A binder for this site on the small subunit of acetolactate synthase isozyme 1 had to cover hydrophobic side chains spread across strands and a helical segment, while accommodating the charges and exposed backbone among them. That problem was explored by editing a nanobody, with each trial made from, and compared with, the current lead. All structures and outcomes described here were computed rather than measured.

Target sequence: MQKQHDNVILELTVRNHPGVMTHVCGLFARRAFNVEGILCLPIQGSEHSRIWLLVNDDQRLEQMMAQIDKLEDVTNVARNQSDPTMFNKIAVFFE

Starting nanobody: QVQLQESGGGLVQAGGSLRLSCAASGNTSELYLMGWYRQAPGKEREFVAAITWDGRTSYADSVKGRFTISRDNAKNTVYLQMNSLKPEDTAVYYCASTLGQYWGQGTQVTVSS

This is the structural model for those sequences.
Amino acid sequence: MQKQHDNVILELTVRNHPGVMTHVCGLFARRAFNVEGILCLPIQGSEHSRIWLLVNDDQRLEQMMAQIDKLEDVTNVARNQSDPTMFNKIAVFFE
Amino acid sequence: QVQLQESGGGLVQAGGSLRLSCAASGNTSELYLMGWYRQAPGKEREFVAAITWDGRTSYADSVKGRFTISRDNAKNTVYLQMNSLKPEDTAVYYCASTLGQYWGQGTQVTVSS
Repeated sequence: MQKQHDNVILELTVRNHPGVMTHVCGLFARRAFNVEGILCLPIQGSEHSRIWLLVNDDQRLEQMMAQIDKLEDVTNVARNQSDPTMFNKIAVFFE
Repeated sequence: QVQLQESGGGLVQAGGSLRLSCAASGNTSELYLMGWYRQAPGKEREFVAAITWDGRTSYADSVKGRFTISRDNAKNTVYLQMNSLKPEDTAVYYCASTLGQYWGQGTQVTVSS
């Protein structure tokens, strides 16, 4: 069993369509899988956005990623391609 | 992939100024959070300053009021203006795109008393 503070960052590429964030968050909510942090930013010069999800490293995570990948507006799902402390670094701007 | 190239380091007397530049090339569409970090010999790398894509800034307490971070998105370049330099500012300064885990090679800043 992995430690509770072993966090994972998921990186999603999504189409900039209305409701995409609702679908992503709803998938987690329906499975009672808590999301500890969310950042969504447009990719410059693209019709896509990047979503970062901070989640616990849970044995269900691979199955969750497969479900995210099936969502219509999600074109890519990856994990751990980002600085694992990124949400802490962003928080310094809200002091 | 993103490549970061620092420049502008050098030797300066205490009280002096330097301006560091960090030019980004490659896929620059996701440079949301850019920052400067520094590492003195035998010490851990430490945060200096950061700037968001929309211009919000944050500074380490040790450099507030002396250093200014800025960016020119048209040139994909981030700057660090360092004023009132002290010997304790001596370090290798690294530019980073911290969300994407990209780092420059570093530029040496040496402040002599």

Numbering is sequential along each chain and follows no antibody scheme. Initially, the binder's CDR1 paired E30 with target R50 and laid Y32 against target L41, P42 and W52. Binder L33, with A50, T52 and S58 of CDR2, surrounded target F93. In CDR3, L99 met target W52, M86 and I90 and shared a backbone hydrogen bond with target D83.

## Trial 1: positions 50, 99 and 101

With A50→F, L99→Q and Q101→T, predicted affinity fell sharply. No reliable pose emerged, so the new contacts were unknown. Glutamine may have been too polar for the hydrophobic patch around target W52, or phenylalanine too large beside target F93. The starting design was kept.

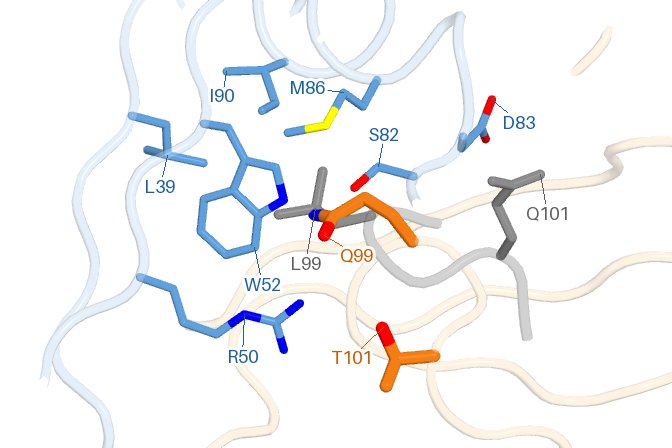
L99→Q and Q101→T are shown with target W52, S82, D83 and M86, with old side chains in gray, new ones in orange and target residues in blue. Throughout, dashed lines are the polar contacts of just the one model drawn; the text follows the consensus of the predictions, so the two can differ.

## Trial 2: positions 33, 52, 53 and 100

The predicted effect of L33→F, T52→F, W53→Y and G100→T was positive. Both phenylalanines kept contact with target F93, while binder F33 added target I90 and binder F52 took up target L41, which position 53 relinquished. Binder F47 and S58 also gained target V92. The two rings plausibly covered the hydrophobic surface more fully, although no edit was tested alone. All four were carried forward.

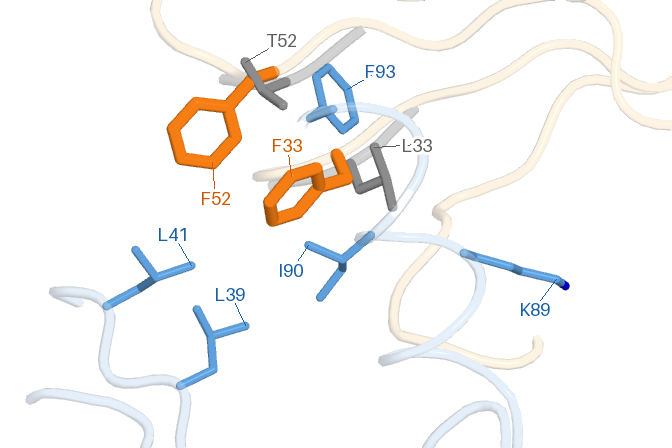
L33→F and T52→F are shown with target L41, I90 and F93.

## Trial 3: positions 57, 99 and 101

After T57→P, L99→P and Q101→H, predicted affinity rose. Binder P99 gave up target L39 and I90 but retained W52, M86 and the backbone bond to D83. Neighbouring binder T98 gained a hydrogen bond to target D83, while positions 57 and 101 kept their contacts. Proline restricts the backbone and may have steadied CDR3. This variant became the current lead.

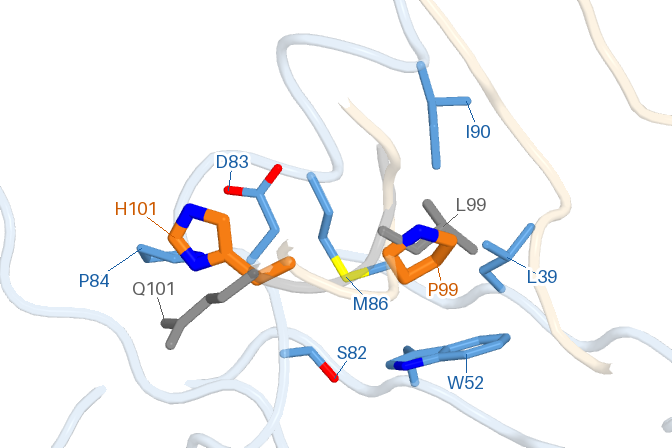
L99→P and Q101→H are shown with target W52, D83 and M86.

## Trial 4: positions 29, 52, 97 and 99

Together, S29→T, F52→Y, S97→Q and P99→L had a strongly negative predicted effect. Leucine recovered target I90, but binder T98 lost target D83, and binder Y52 no longer reached target L41. Greater CDR3 flexibility, or a hydroxyl added to a hydrophobic contact, could have contributed.

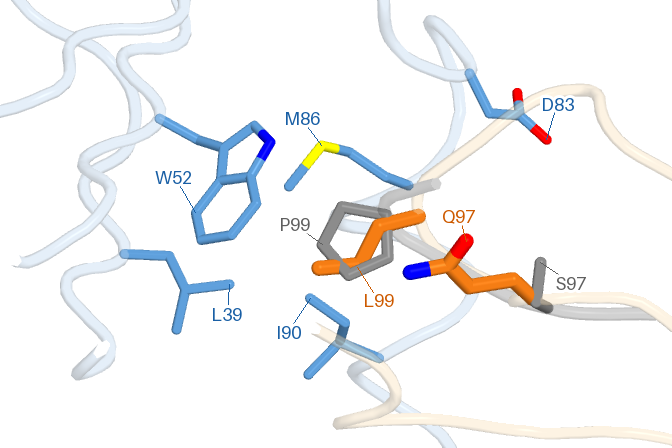
P99→L and S97→Q are shown with target W52, D83 and I90.

## Trial 5: positions 29, 58 and 99

S29→N, S58→R and P99→I lowered predicted affinity. Binder R58 and H101 gained hydrogen bonds to the target backbone, and isoleucine reproduced proline's contacts, yet binder T98 again parted from target D83. The new bonds may not have repaid the cost of ordering a long arginine and a freer loop.

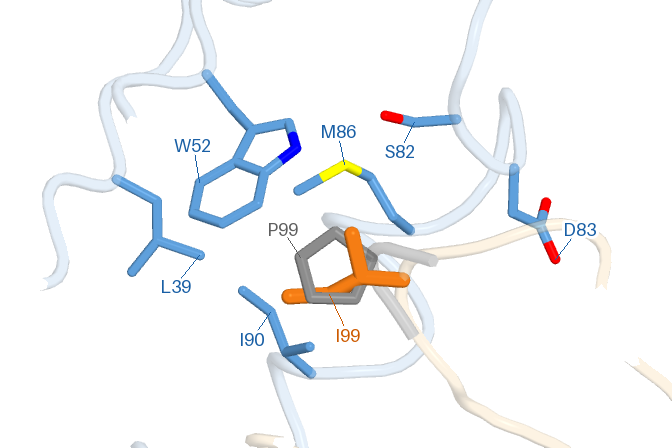
P99→I is shown with target W52, D83 and M86.

## Trial 6: positions 33 and 58

For F33→L and S58→Q, the predicted effect was negative. Leucine exchanged target I90 for K89, and glutamine lacked serine's hydrogen bond to the backbone of target V92. Binder F47 and A50 also lost target V92 and F93, respectively, suggesting a looser fit along the helix.

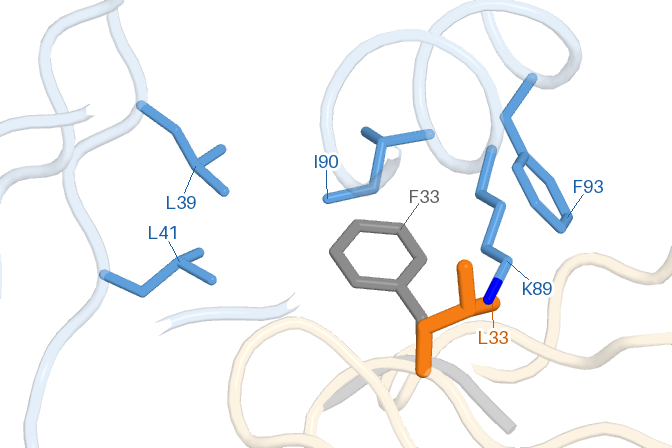
F33→L is shown with target K89, I90 and F93.

## Trial 7: positions 52, 58 and 101

When F52→Y, S58→I and H101→Y were combined, predicted affinity fell steeply. The complex could not be modelled with confidence. Each edit enlarged an interface side chain, so crowding near target F93 or D83 was a possible cause.

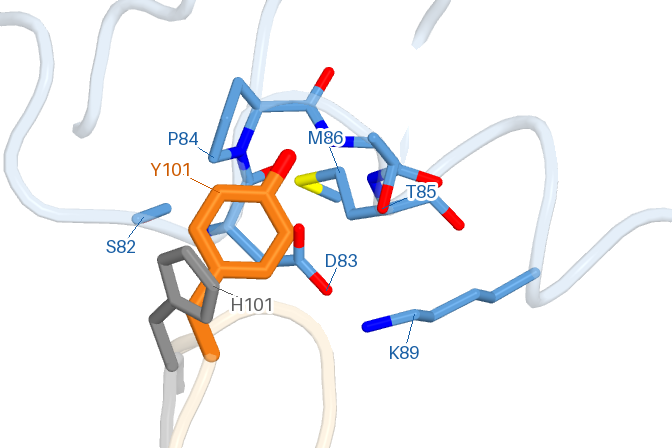
H101→Y is overlaid on the earlier design's pose with target S82, D83 and K89.

## Trial 8: positions 29, 57 and 97

S29→R, P57→K and S97→D produced a large fall in predicted affinity. All three placed charges where the binder had only grazed the target. With no dependable pose for the variant, the contacts did not explain the result.

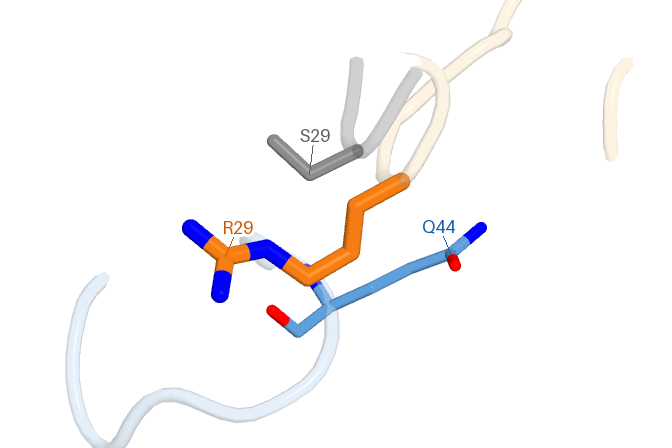
S29→R is overlaid on the earlier design's pose with target Q44.

## Trial 9: positions 58 and 101

With S58→A and H101→D, predicted affinity rose. Alanine stayed against target V92 and F93 without serine's hydrogen bond, and binder Y32 regained packing with target P42. Aspartate, however, brought a like charge near target D83, which binder T98 released. A small nonpolar residue may have suited position 58, but the contacts explained the gain only partly. Both edits entered the current lead.

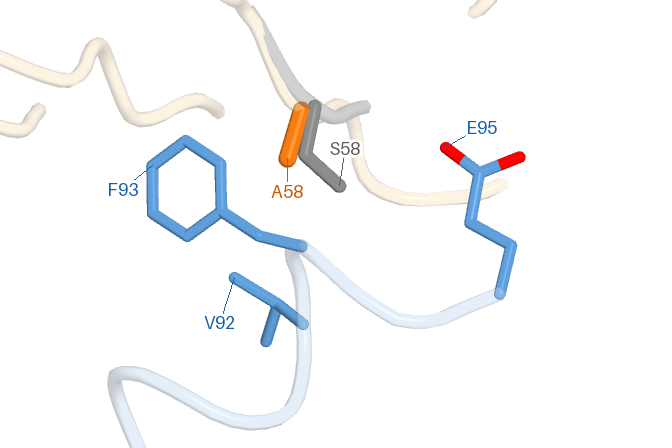
S58→A is shown with target V92, F93 and E95.

## Trial 10: positions 30, 53 and 101

The predicted effect of E30→D, Y53→T and D101→R was strongly negative. Arginine formed a salt bridge with target D83 but approached the positive target K89, trading one like-charge pairing for another. Binder D30 kept the bridge to target R50 yet lost packing against it and target I43, probably because aspartate is one methylene shorter than glutamate.

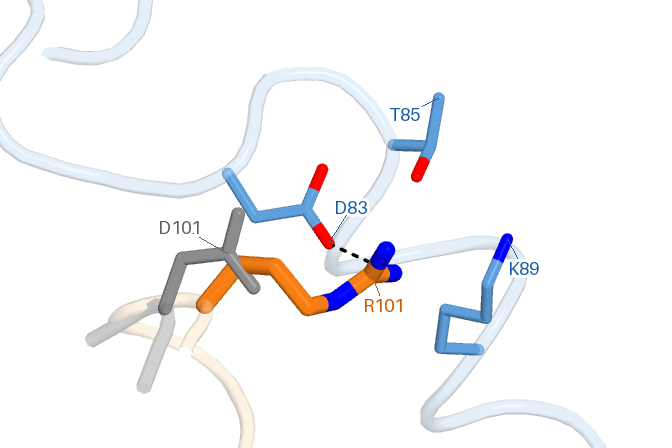
D101→R is shown with target D83, T85 and K89.

## Trial 11: positions 51 and 58

Following I51→V and A58→I, both in CDR2, predicted affinity fell. Position 58 lost target V92, binder F47 shifted from target V92 to F93, and binder F33 and F52 lost target I90 and F93, respectively. The branched isoleucine may have displaced its aromatic neighbours, a cost that new contacts between binder S29 and target Q44 apparently did not offset.

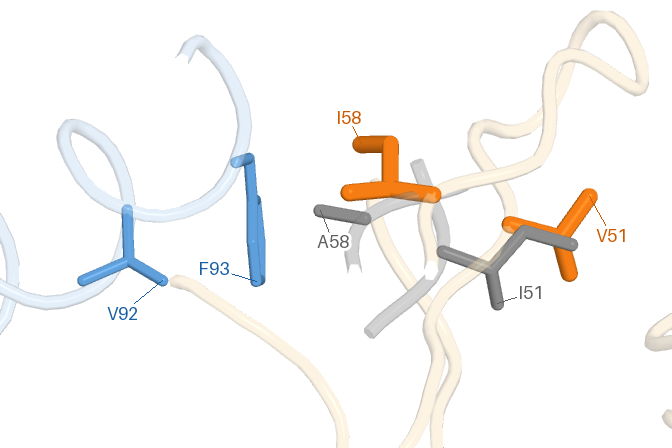
A58→I and I51→V are shown with target V92 and F93.

## Trial 12: positions 29, 33 and 101

S29→R, F33→Y and D101→N had a negative predicted effect. Asparagine removed the like charge beside target D83, and binder T98 recovered its hydrogen bond there, while arginine remained peripheral. Binder Y33, however, met target K89 instead of I90, perhaps because its hydroxyl was poorly accommodated on the hydrophobic face of the helix.

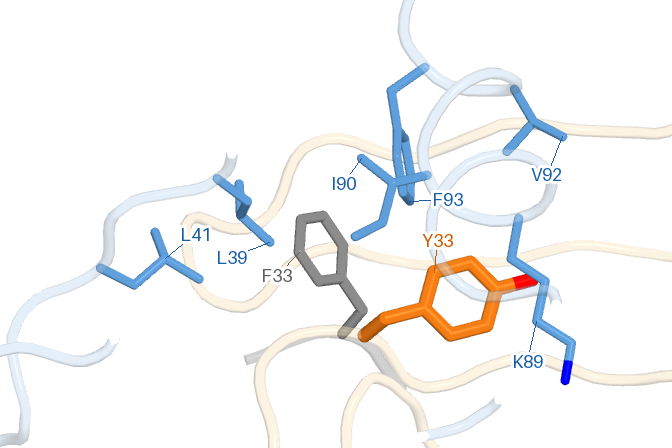
F33→Y is shown with target K89, I90 and F93.

## Trial 13: positions 29, 32 and 101

With S29→I, Y32→I and D101→V, predicted affinity dropped markedly, and no credible pose was obtained. Binder Y32 had spanned target L41, P42 and W52 and hydrogen-bonded to the backbone of target P42. Isoleucine has neither ring nor hydroxyl, a plausible liability that could not be separated from the other edits.

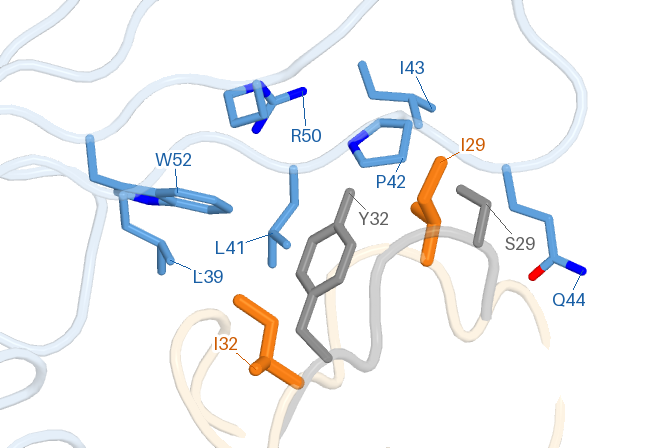
Y32→I and S29→I are shown with target L41, P42, Q44 and W52.

## Trial 14: positions 33 and 99

Pairing F33→Y with P99→H gave a large negative predicted effect and left the binder's placement uncertain. Both edits added polarity where nonpolar rings had rested, against target I90 and F93 in one case and target W52 and M86 in the other. Burying those polar groups may have been costly.

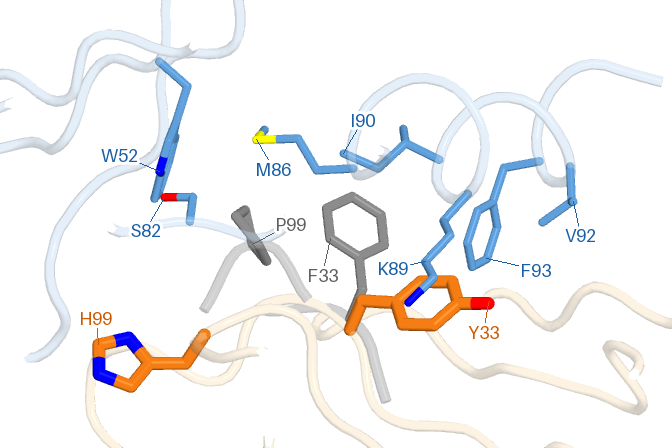
F33→Y and P99→H are overlaid on the earlier design's pose with target W52, M86, I90 and F93.

## Trial 15: positions 58 and 99

After A58→K and P99→Y, predicted affinity fell substantially. Lysine kept alanine's contacts, but tyrosine only brushed target W52 and M86 and lacked the backbone bond to target D83. Binder R56 and D101 also lost packing against target F93 and D83, respectively. The added bulk may have prevented both loops from seating closely.

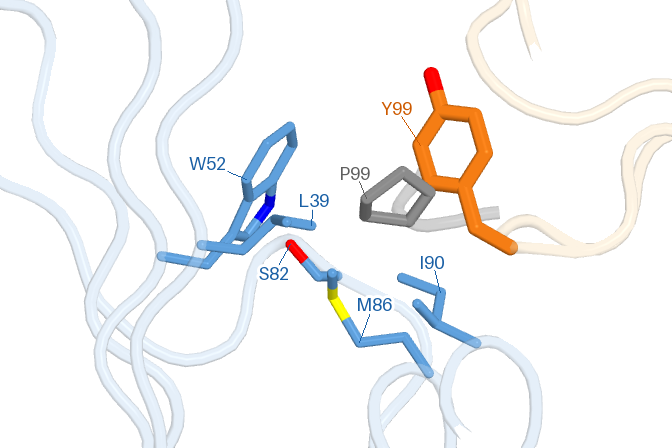
P99→Y is shown with target W52, M86 and I90.

## Trial 16: positions 30, 32 and 51

For E30→S, Y32→F and I51→T, the predicted effect was heavily negative. Serine gave up the salt bridge to target R50. Phenylalanine preserved tyrosine's packing but not its hydrogen bond to the backbone of target P42. Since position 51 stayed marginal to the interface, the loss of these CDR1 polar contacts seemed the likelier explanation.

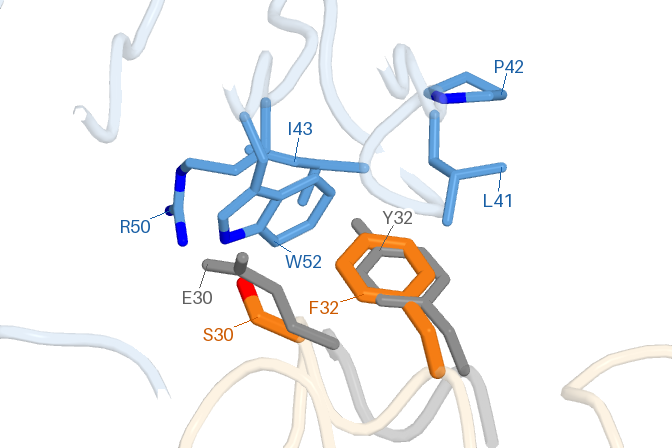
Y32→F and E30→S are shown with target P42, R50 and W52.

## Trial 17: positions 30 and 33

E30→D and F33→L sharply reduced predicted affinity. Aspartate again held the salt bridge without packing against target I43 and R50. Leucine retained target I90 and F93, although binder F47 lost target V92. Preserving charge and hydrophobicity thus appeared insufficient when side-chain length and shape changed.

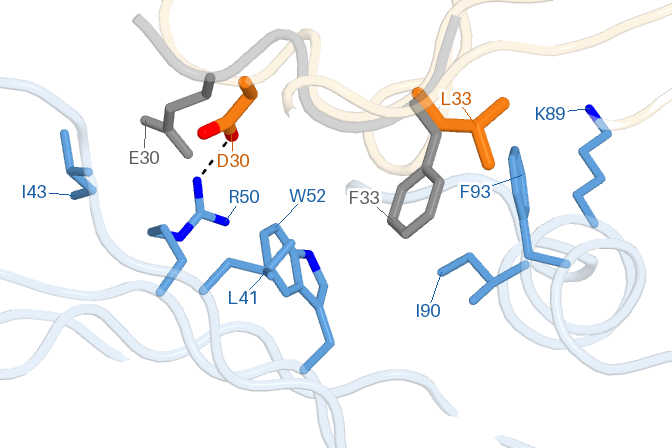
F33→L and E30→D are shown with target I43, R50, I90 and F93.

## Trial 18: positions 30, 52 and 98

With E30→Q, F52→Y and T98→W, predicted affinity declined. Glutamine kept glutamate's packing but replaced the salt bridge to target R50 with a hydrogen bond. Binder Y52 again lost target L41, and tryptophan found no partner beyond target K89. Either the missing charge or the reduced hydrophobic coverage could have mattered.

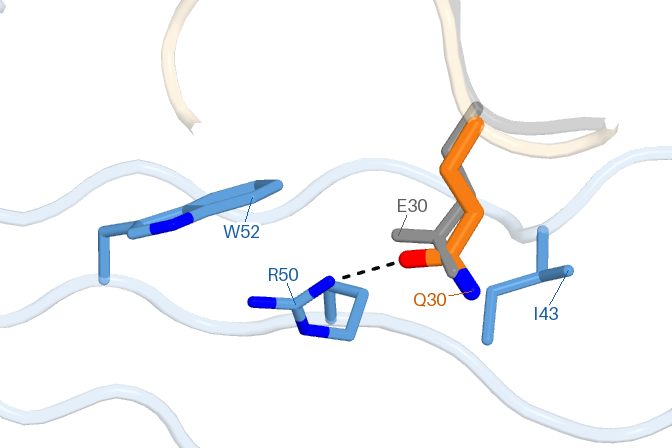
E30→Q is shown with target I43, R50 and W52.

## Trial 19: positions 53, 56 and 99

The combination of Y53→T, R56→K and P99→F had a strongly negative predicted effect. Phenylalanine added target L39, L41 and I90 to proline's contacts, lysine retained target F93, and position 53 lost only a glancing contact. These changes did not account for the fall, though the loss of proline's rigidity may have contributed.

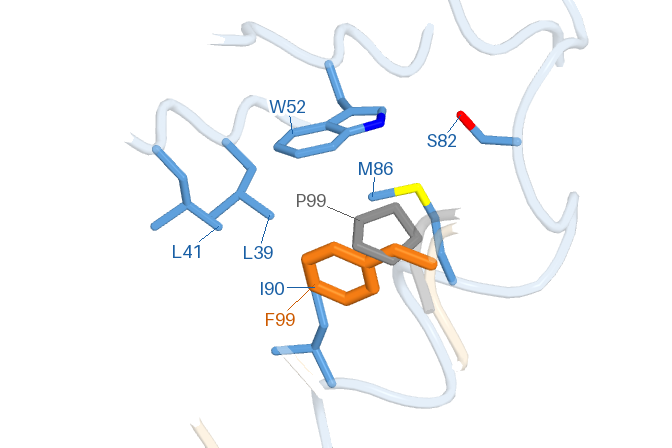
P99→F is shown with target L39, L41, W52, M86 and I90.

The best design overall was that of trial 9, with a predicted affinity far above the starting nanobody's. It carried L33→F, T52→F, W53→Y, T57→P, S58→A, L99→P, G100→T and Q101→D. Its confidently modelled interface also included a salt bridge from binder framework residue K64 to target E95.

Final nanobody: QVQLQESGGGLVQAGGSLRLSCAASGNTSELYFMGWYRQAPGKEREFVAAIFYDGRPAYADSVKGRFTISRDNAKNTVYLQMNSLKPEDTAVYYCASTPTDYWGQGTQVTVSS

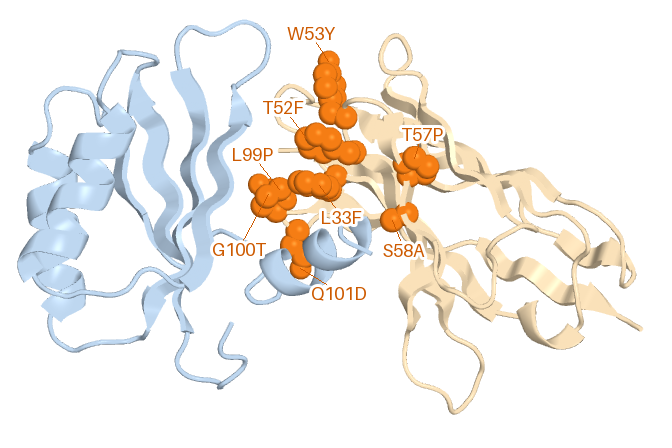
The whole final complex is shown with the target in pale blue, the binder in pale orange and side chains differing from the start as orange spheres.

Because edits always came in groups, preferences at individual positions remained inferences. Around target L41, I90, V92 and F93, the predictions favored phenylalanines at binder positions 33 and 52, supported by framework F47, with a small alanine at 58. In CDR1, they favored glutamate at 30, offering both charge and reach toward target R50 and I43, and tyrosine at 32, combining ring packing with a hydrogen bond to the target backbone. In CDR3, they favored a compact, rigid proline at 99 against target W52 and M86, with the backbone bond to target D83 intact. Aspartate was tolerated at binder position 101 despite the nearby like charge.

The binder changes that the predictions argued against were tyrosine at 33 or 52, leucine at 33, bulky residues at 58, shortening or neutralizing E30, and replacing Y32 or P99, even where a replacement touched more of the target.